# A nanobody interface on an actinomycete DinB-like protein

A tyrosine on a helix of the target, a DinB-like domain-containing protein from Actinomycetes, is the meeting point for the CDR loops of the starting nanobody (VHH). Every effect on binding described here, like every structure, comes from computation rather than experiment.

Target sequence: MADMIVPDPVTRDILAAFENVRYQLFGRLEGLTDAEYHWEPVGDCIGIRPGDDGLFRVATLFPESSPEAPDPVTTIAWRIWHIGNLCLRGYVIYLFDDVPDYGDRDVWPGTAKEGIQALAEDWEHFISRIAALGDKRLLAPIGMGPGGWADETYLKLALHALKEVTHHGGEIGLLRDLYLREGV

Starting nanobody: QVQLVESGGGLVQAGGSLRLSCAASGNLDNVLLSGWYRQTPGSQRELVATIKPGPDDDAGNTNYVDSVKGRFTISGDNAKNTVYLQMSSLKPEDTAVYYCNLDIRRGGLDDVDIYWGQGTQVTVSS

Structure prediction before any mutation:
């Protein structure tokens, strides 16, 4: 009489992986100050800065400016924006039908507390949509999005997102460790 | 290098209609999303409507904020690189500056440039 069917085992394991990364990342963000959030360890960093309208924006969202070679160093604020807005929020916007009402996408909070809250919201919006798919839909083609993404599965999207949050989450942790050791 | 130019705004009486146009130029490869946002003084731009590129079934590729559903229609003309917002049954609360938006993928899915037009004023008088 044992249940031979595990409901949505791929979805379950994906969600568990995301919860592990979420726990690690948000744990590393506990107590983050605005000084840490905006810290520029080297000259010519890319960060989140006030624009002409007083709202904080990422410079790369304005008229084209070429990145300097080598790849520029970015702030913790930029990394949080990249994970939350450009990755997780973007995936919801481009690849799902039910899109929340987002405000101006190139605006991001200038304070650590609000930036972390925005990341948590974008994380929840993405994860809730992955969770709602179930394995059958997760393993099927997305059916929308340019650049070949319409032919990719939602599983591939979930794995891509996991890589992005893990990769950049590690960078955030390292930047904070450097800040605390440099005595800035 | 992408430019967006909005047109079609103006003053209209409540219950009236306007059609906004957004003409895009420059490197338009790999558009992910086109949209209209609006802004009142002291607020962030808020979503009005979006349209995704996709198959012939454009109805599934559009999204609207609840306050404009059934009154506004977003559409595109790929031959003219133009996105439209047909607004009908206009209300005073629709008064705002309307901005055209374009999201373009430049590499991976999370390598995206976000472009905005300069905005066009819509004023709905009671």
């Amino acid at each position: 009489m044992a249940d031979m069917i595990v409901p949505d085992p791929v979805t379950r394991d994906i969600l568990a992986a995301f919860e592990n990364v979420r726990y690690q990342l948000f744990g590393r963000l506990e107590g983050l100050t605005d000084a840490e959030y905006h810290w520029e360890p080297v000259g010519d960093c890319i960060g989140i800065r006030p624009g002409d309208d007083g709202l904080f924006r990422v410079a790369t969202l304005f008229p084209e400016s070429s990145p300097e070679a080598p790849d520029p160093v970015t702030t913790i604020a930029w990394r949080i924006w990249h994970i939350g807005n450009l990755c997780l929020r973007g995936y919801v916007i481009y690849l799902f039908d039910d899109v929340p009402d987002y405000g101006d996408r190139d605006v991001w909070p200038g304070t650590a507390k609000e930036g972390i809250q925005a990341l948590a919201e974008d994380w929840e919006h993405f994860i809730s949509r992955i969770a709602a798919l179930g394995d059958k839909r997760l393993l099927a083609p997305i059916g929308m999005g340019p650049g070949g993404w319409a032919d990719e599965t939602y599983l591939k999207l979930a794995l891509h997102a996991l890589k992005e949050v893990t990769h950049h989450g590690g960078e955030i942790g390292l930047l904070r460790d450097l800040y605390l050791r440099e005595g800035v | 290098q992408v430019q967006l130019v909005e047109s079609g705004g103006g003053l209209v009486q409540a219950g009236g209609s306007l059609r906004l146009s957004c003409a895009a130029s420059g490197n338009l490869d790999n558009v992910l999303l086109s949209g209209w946002y609006r802004q009142t003084p002291g607020s962030q731009r808020e979503l009005v409507a979006t349209i995704k590129p996709g198959p012939d079934d454009d109805a599934g590729n559009t999204n609207y904020v609840d306050s404009v559903k059934g009154r506004f229609t977003i559409s595109g003309d790929n031959a003219k690189n133009t996105v439209y917002l047909q607004m009908s049954s206009l209300k005073p609360e629709d008064t705002a500056v309307y901005y055209c938006n374009l999201d373009i993928r430049r590499g991976g899915l999370d390598d995206v440039d976000i472009y905005w037009g300069q905005g066009t004023q819509v004023t709905v008088s009671s």

Numbering runs sequentially along each chain and follows no antibody scheme. The tyrosine is target Y94, contacted by binder L32 and L33 in CDR1, K52 in CDR2, and D103 and V112 in CDR3. CDR3 also reaches target Y91, W149 and H160, while the framework lies along the target loop from V99 to V107. Each design is made from the template, meaning the best design so far, which is initially the starting nanobody.

## CDR1 and its partners in CDR3

Owing to L33F and L109E in the binder, the modelled complex weakens greatly. In the template, L33 rests against target Y94, and L109 sits among target Y91, L95 and W149. The design has no reliable pose, so its contacts are unknown. Glutamate would bring a charge into a largely hydrophobic patch, and phenylalanine might crowd Y94, but their effects cannot be separated. Neither mutation is kept.

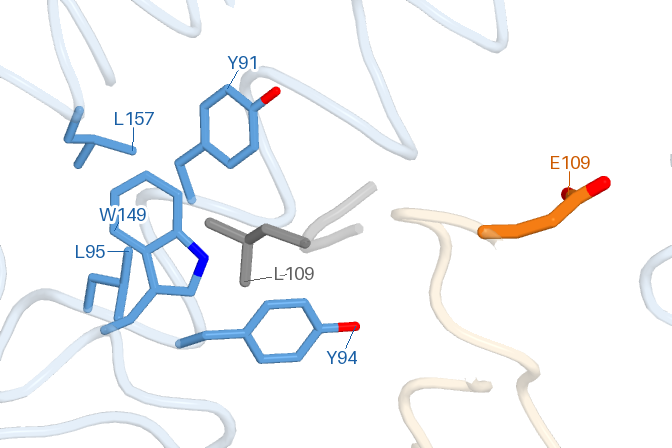
L109E is overlaid on the template's pose near target Y91, L95 and W149, with the old side chain gray, the new one orange and target residues blue. These views use one predicted model apiece and draw its polar contacts as dashes; some don't hold up in repeat predictions, and the text doesn't count them.

With L32E and D103I, predicted binding weakens sharply. Binder L32 normally lies against target Y94 and P146, while D103 hydrogen-bonds to Y94 and forms a salt bridge with target R105. The design cannot be placed with confidence. It puts a charge at a nonpolar contact and strips the carboxylate from a polar one, and either change could account for the loss. The template is unchanged.

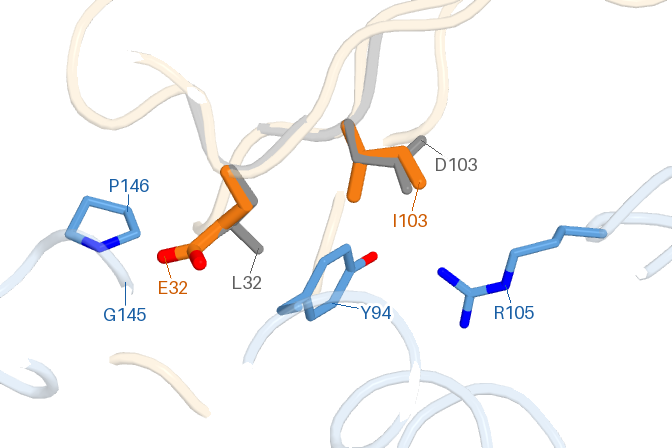
L32E and D103I are overlaid on the template's pose beside target Y94, R105 and P146.

The verdict on L32S with L33V is greatly reduced binding in the prediction. Both CDR1 leucines touch target Y94 in the template, and L32 also meets target P146. No dependable pose emerges with the smaller residues, which plausibly cover less of the tyrosine ring, although the cost of each is unresolved. Both leucines stay.

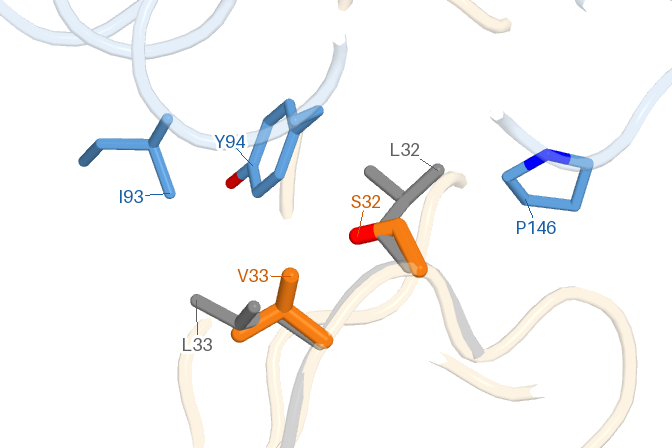
L32S and L33V are shown on the template's pose with target I93, Y94 and P146.

The design carrying L32Y and D113K is predicted to be strongly affinity-lowering. Tyrosine adds bulk and a hydroxyl where binder L32 meets target Y94 and P146, and lysine reverses the charge of a CDR3 residue that only grazes target T60. Crowding at position 32 is possible, but without a trustworthy pose or separate mutations, the charge reversal is just as much a candidate. The design is set aside.

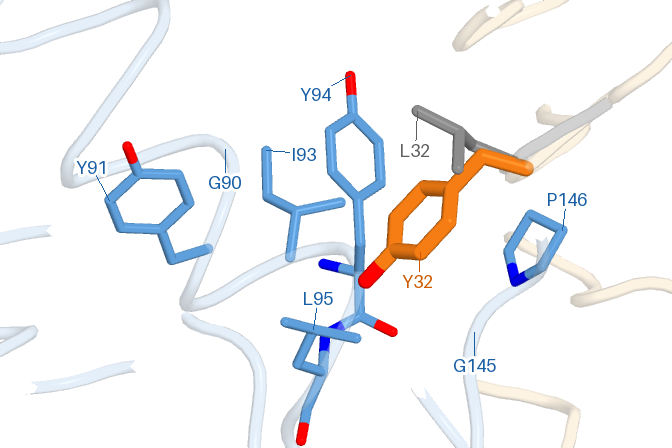
L32Y is superimposed on the template's pose among target Y91, Y94, L95 and P146.

## CDR3 from D110 to I114

Following D110H, the modelled complex stays about as stable as before. Binder D110 lies against target C87, Y91 and E164 and hydrogen-bonds to Y91 and H160, with its negative charge close to that of E164. Histidine keeps the packing and the Y91 bond, adds contact with target L86 and removes the like-charge pairing, but loses the H160 bond. Elsewhere, binder N101 gains a hydrogen bond to target R105, and binder K52 loses its bond to the backbone of target Y94. These gains and losses appear to cancel, and the template retains D110.

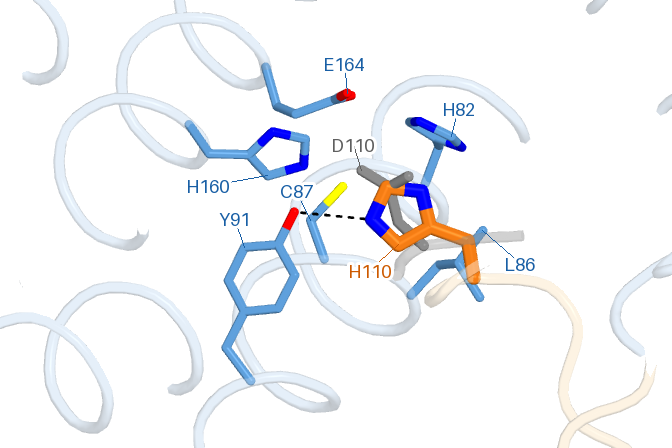
D110H is shown with target L86, C87, Y91, H160 and E164.

With I114G, computed binding falls steeply. Binder I114 leans on target R105 in the template, and the glycine design has no well-defined pose. Glycine removes the side chain and frees the backbone, so the loss may reflect missing packing, a looser base for CDR3, or both. I114 is retained.

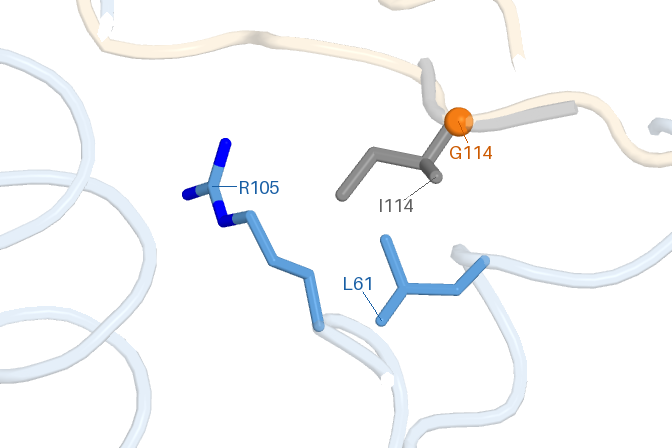
I114G is overlaid on the template's pose near target L61 and R105.

For D110L with V112G, the computed verdict is much reduced binding. Leucine cannot make the hydrogen bonds that binder D110 offers target Y91 and H160, and glycine removes the side chain that V112 sets against target Y94. The position of the design on the target is uncertain, and either loss could be responsible. Neither mutation is carried forward.

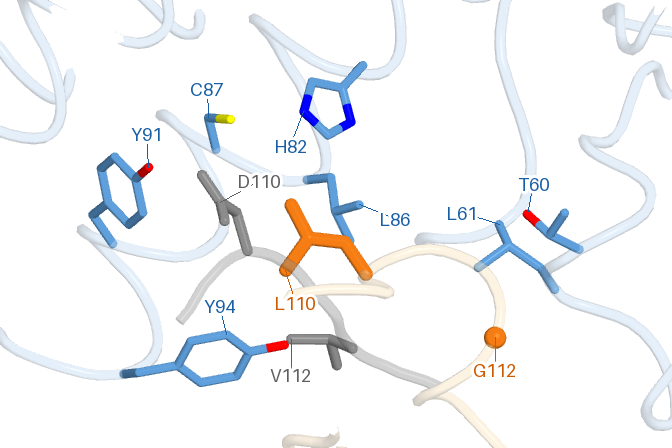
D110L and V112G are shown on the template's pose with target L86, C87, Y91 and Y94.

The combination of K52P and D110V is annotated as strongly affinity-lowering in the model. In the template, binder K52 touches target Y94 and hydrogen-bonds to the backbone of target I93, Y94 and F96. A lysine amine suits this spot, where a helix ends and leaves carbonyl oxygens available. Proline cannot supply those bonds, nor can valine replace those of D110. No reliable pose shows which matters more, and the template stands.

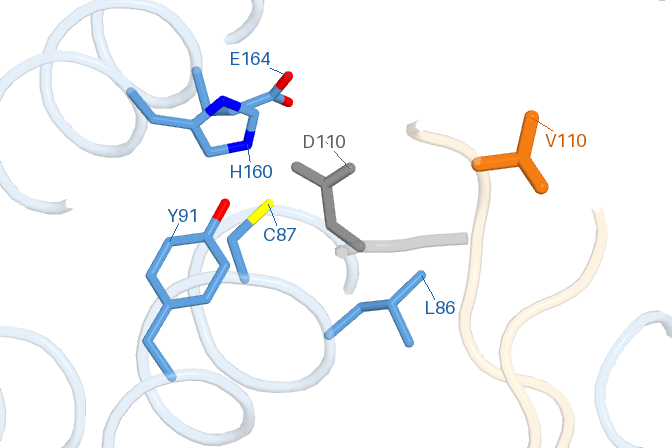
D110V is superimposed on the template's pose beside target C87, Y91, H160 and E164.

Owing to D113N, the complex is expected to weaken greatly. Binder D113 makes only glancing contact with target T60, and asparagine is nearly the same size, yet the design cannot be placed with confidence. The contacts do not explain this result. It does show that a change at position 113 can be costly alone, so the earlier paired loss cannot simply be assigned to L32Y. D113 stays.

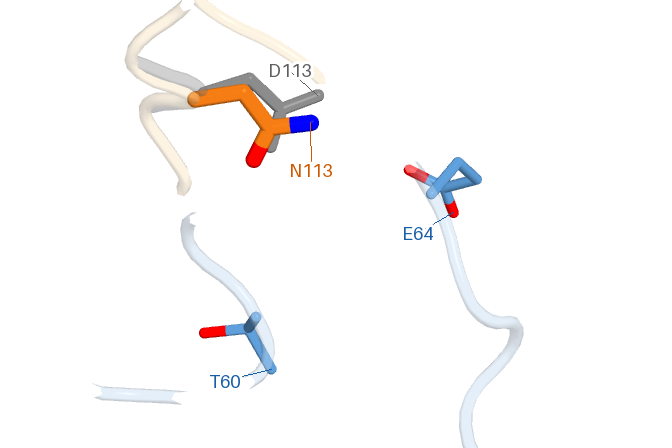
D113N is overlaid on the template's pose near target T60 and E64.

With D110K, modelled binding becomes far weaker. A positive charge might seem a better neighbor for target E164 than aspartate, but the design yields no dependable pose. Since histidine is tolerated, a negative charge is apparently not required. Lysine may instead be too long and flexible to keep the hydrogen bond to target Y91 that aspartate and histidine share. The mutation is dropped.

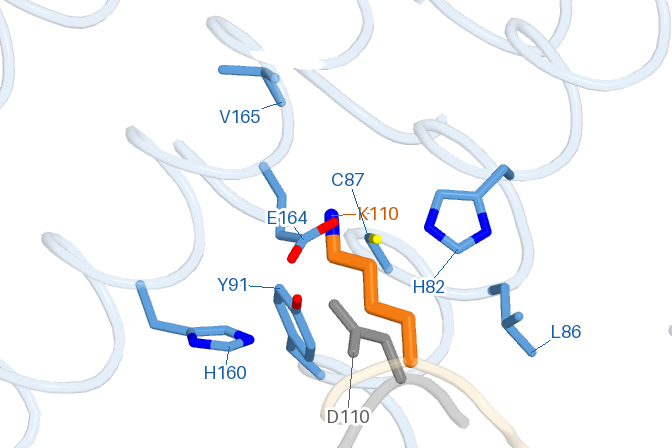
D110K is shown on the template's pose among target C87, Y91, H160 and E164.

## CDR3 beside target W149

The verdict on L109F is improved predicted binding. Phenylalanine preserves the leucine's contacts with target Y91, L95 and W149 and extends to target I142, E152, L157 and H160, suggesting that the ring fills a pocket that leucine only partly occupies. Elsewhere, binder N30 comes against target P146, and binder L32 and R105 against target W149, while binder I114 loses contact with the target's own R105. This design becomes the template.

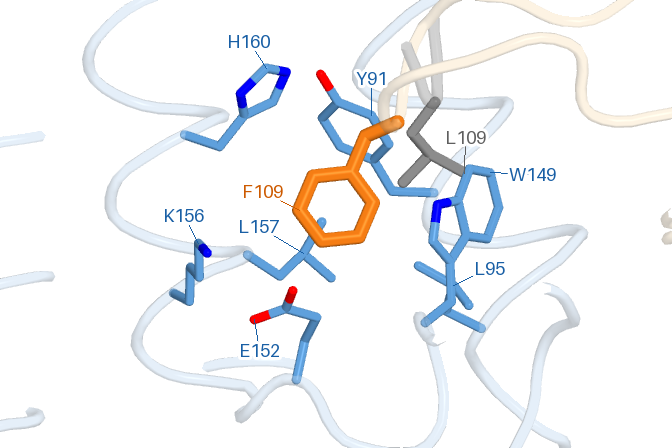
L109F is shown with target Y91, L95, W149, E152, L157 and H160.

The G108P design, built on the F109 template, is predicted to be strongly affinity-lowering. Binder G108 only brushes target W149, so lost packing is an unlikely cause, and the design has no trustworthy pose to inspect. Proline restricts the backbone far more than glycine and may distort the turn that presents the neighboring F109. Glycine is retained.

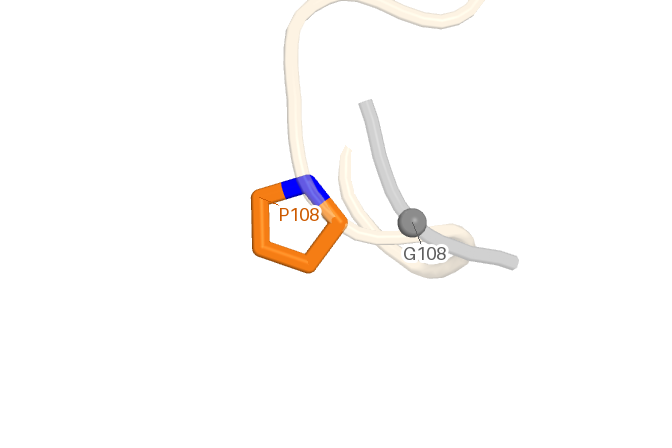
G108P is shown in close-up, with no target residue near enough to be drawn.

Owing to R105A and F109Y in the binder, the modelled complex strengthens. In the template, binder R105 lies along target P146, G147 and W149 and hydrogen-bonds to the backbone of P146 and G147; alanine keeps only the W149 contact. Y109 still sits against target Y91, L95, W149, L157 and H160, no longer touches I142, and now hydrogen-bonds to E152. Binder L47 also regains contact with target D101. The tyrosine hydroxyl plausibly suits the acidic edge of the pocket, but neither mutation is tested alone, so the gain belongs to the pair. Both enter the template.

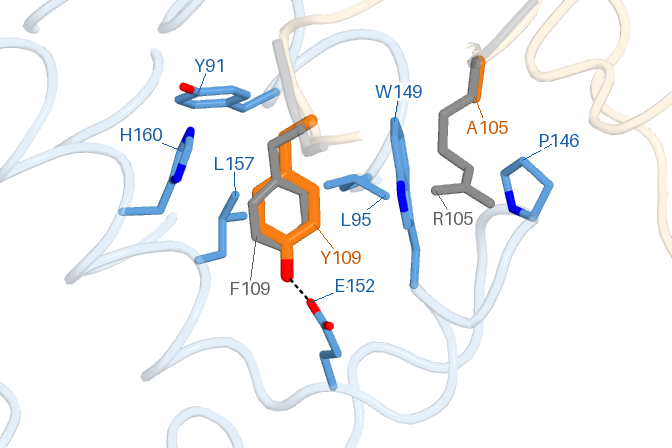
R105A and F109Y are shown with target Y91, L95, P146, W149 and E152.

With L32F and Y109R, predicted binding drops far below that of the template. Binder L32 contacts target Y94, P146 and W149, where phenylalanine may be too bulky. Arginine could in principle pair with target E152, but it replaces the aromatic ring of Y109 with a charged group among target Y91, L95, W149 and L157. No reliable pose is obtained, and the two effects remain entangled. Neither mutation is kept.

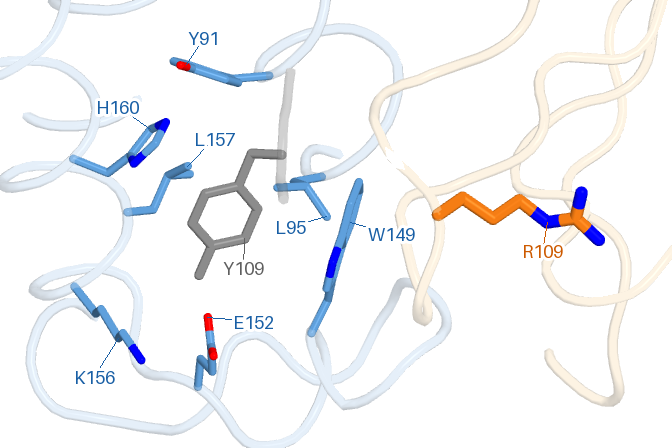
Y109R is overlaid on the template's pose among target Y91, L95, W149, E152 and L157.

The verdict on G108P, now in the template carrying A105 and Y109, is reduced binding in the model. The predicted loss is smaller than before, and the nanobody keeps a defined pose. P108 skims target W149 as glycine does, binder V112 gains contact with W149, and binder L47 loses contact with target D101. A backbone constraint that shifts the loop would fit both proline designs, though the contacts do not establish it. G108 stays.

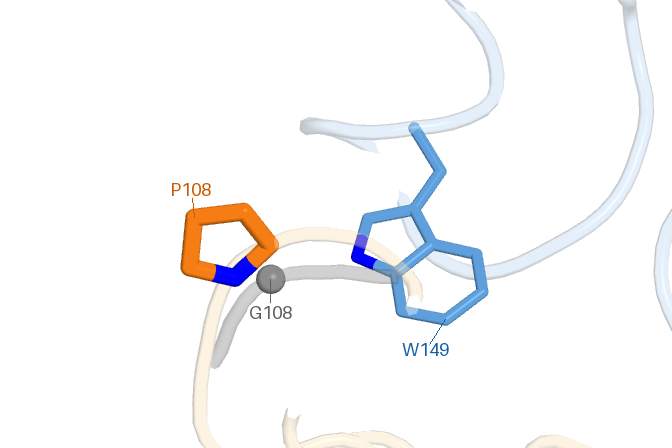
G108P is shown beside target W149.

## The interface as a whole

The best design carries R105A and L109Y relative to the starting nanobody, the latter reached through phenylalanine. Its predicted binding is far better than at the start, and its interface is modelled with confidence.

Final nanobody: QVQLVESGGGLVQAGGSLRLSCAASGNLDNVLLSGWYRQTPGSQRELVATIKPGPDDDAGNTNYVDSVKGRFTISGDNAKNTVYLQMSSLKPEDTAVYYCNLDIARGGYDDVDIYWGQGTQVTVSS

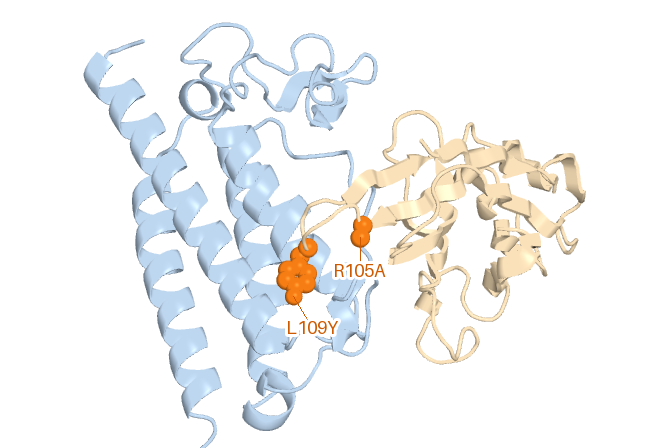
The final complex is shown with the target pale blue, the binder pale orange and the side chains changed by R105A and L109Y as orange spheres.

The predictions favor an aromatic residue at binder position 109, in the pocket lined by target Y91, L95, W149, L157 and H160. Phenylalanine improves on leucine, and tyrosine, which hydrogen-bonds to target E152, does better still when accompanied by alanine at binder position 105. Position 110 appears to need a polar side chain that can bond to target Y91, with aspartate and histidine about equal. Around target Y94, the favored designs keep the aliphatic L32, L33 and V112 and the hydrogen-bonding K52 and D103, although the evidence for these binder positions comes only from paired mutations. Framework Q44, R45, L47 and W116 meet target D101, D104 and D106 and remain untested.

The predictions disfavor proline at binder position 108, lysine at 110, asparagine at 113 and glycine at 114, each as a single mutation. With less certainty, they also argue against charged residues at 32 or 109 and against shrinking the side chains that cover target Y94. They favor keeping binder G108 and D113, even though both make very little contact with the target.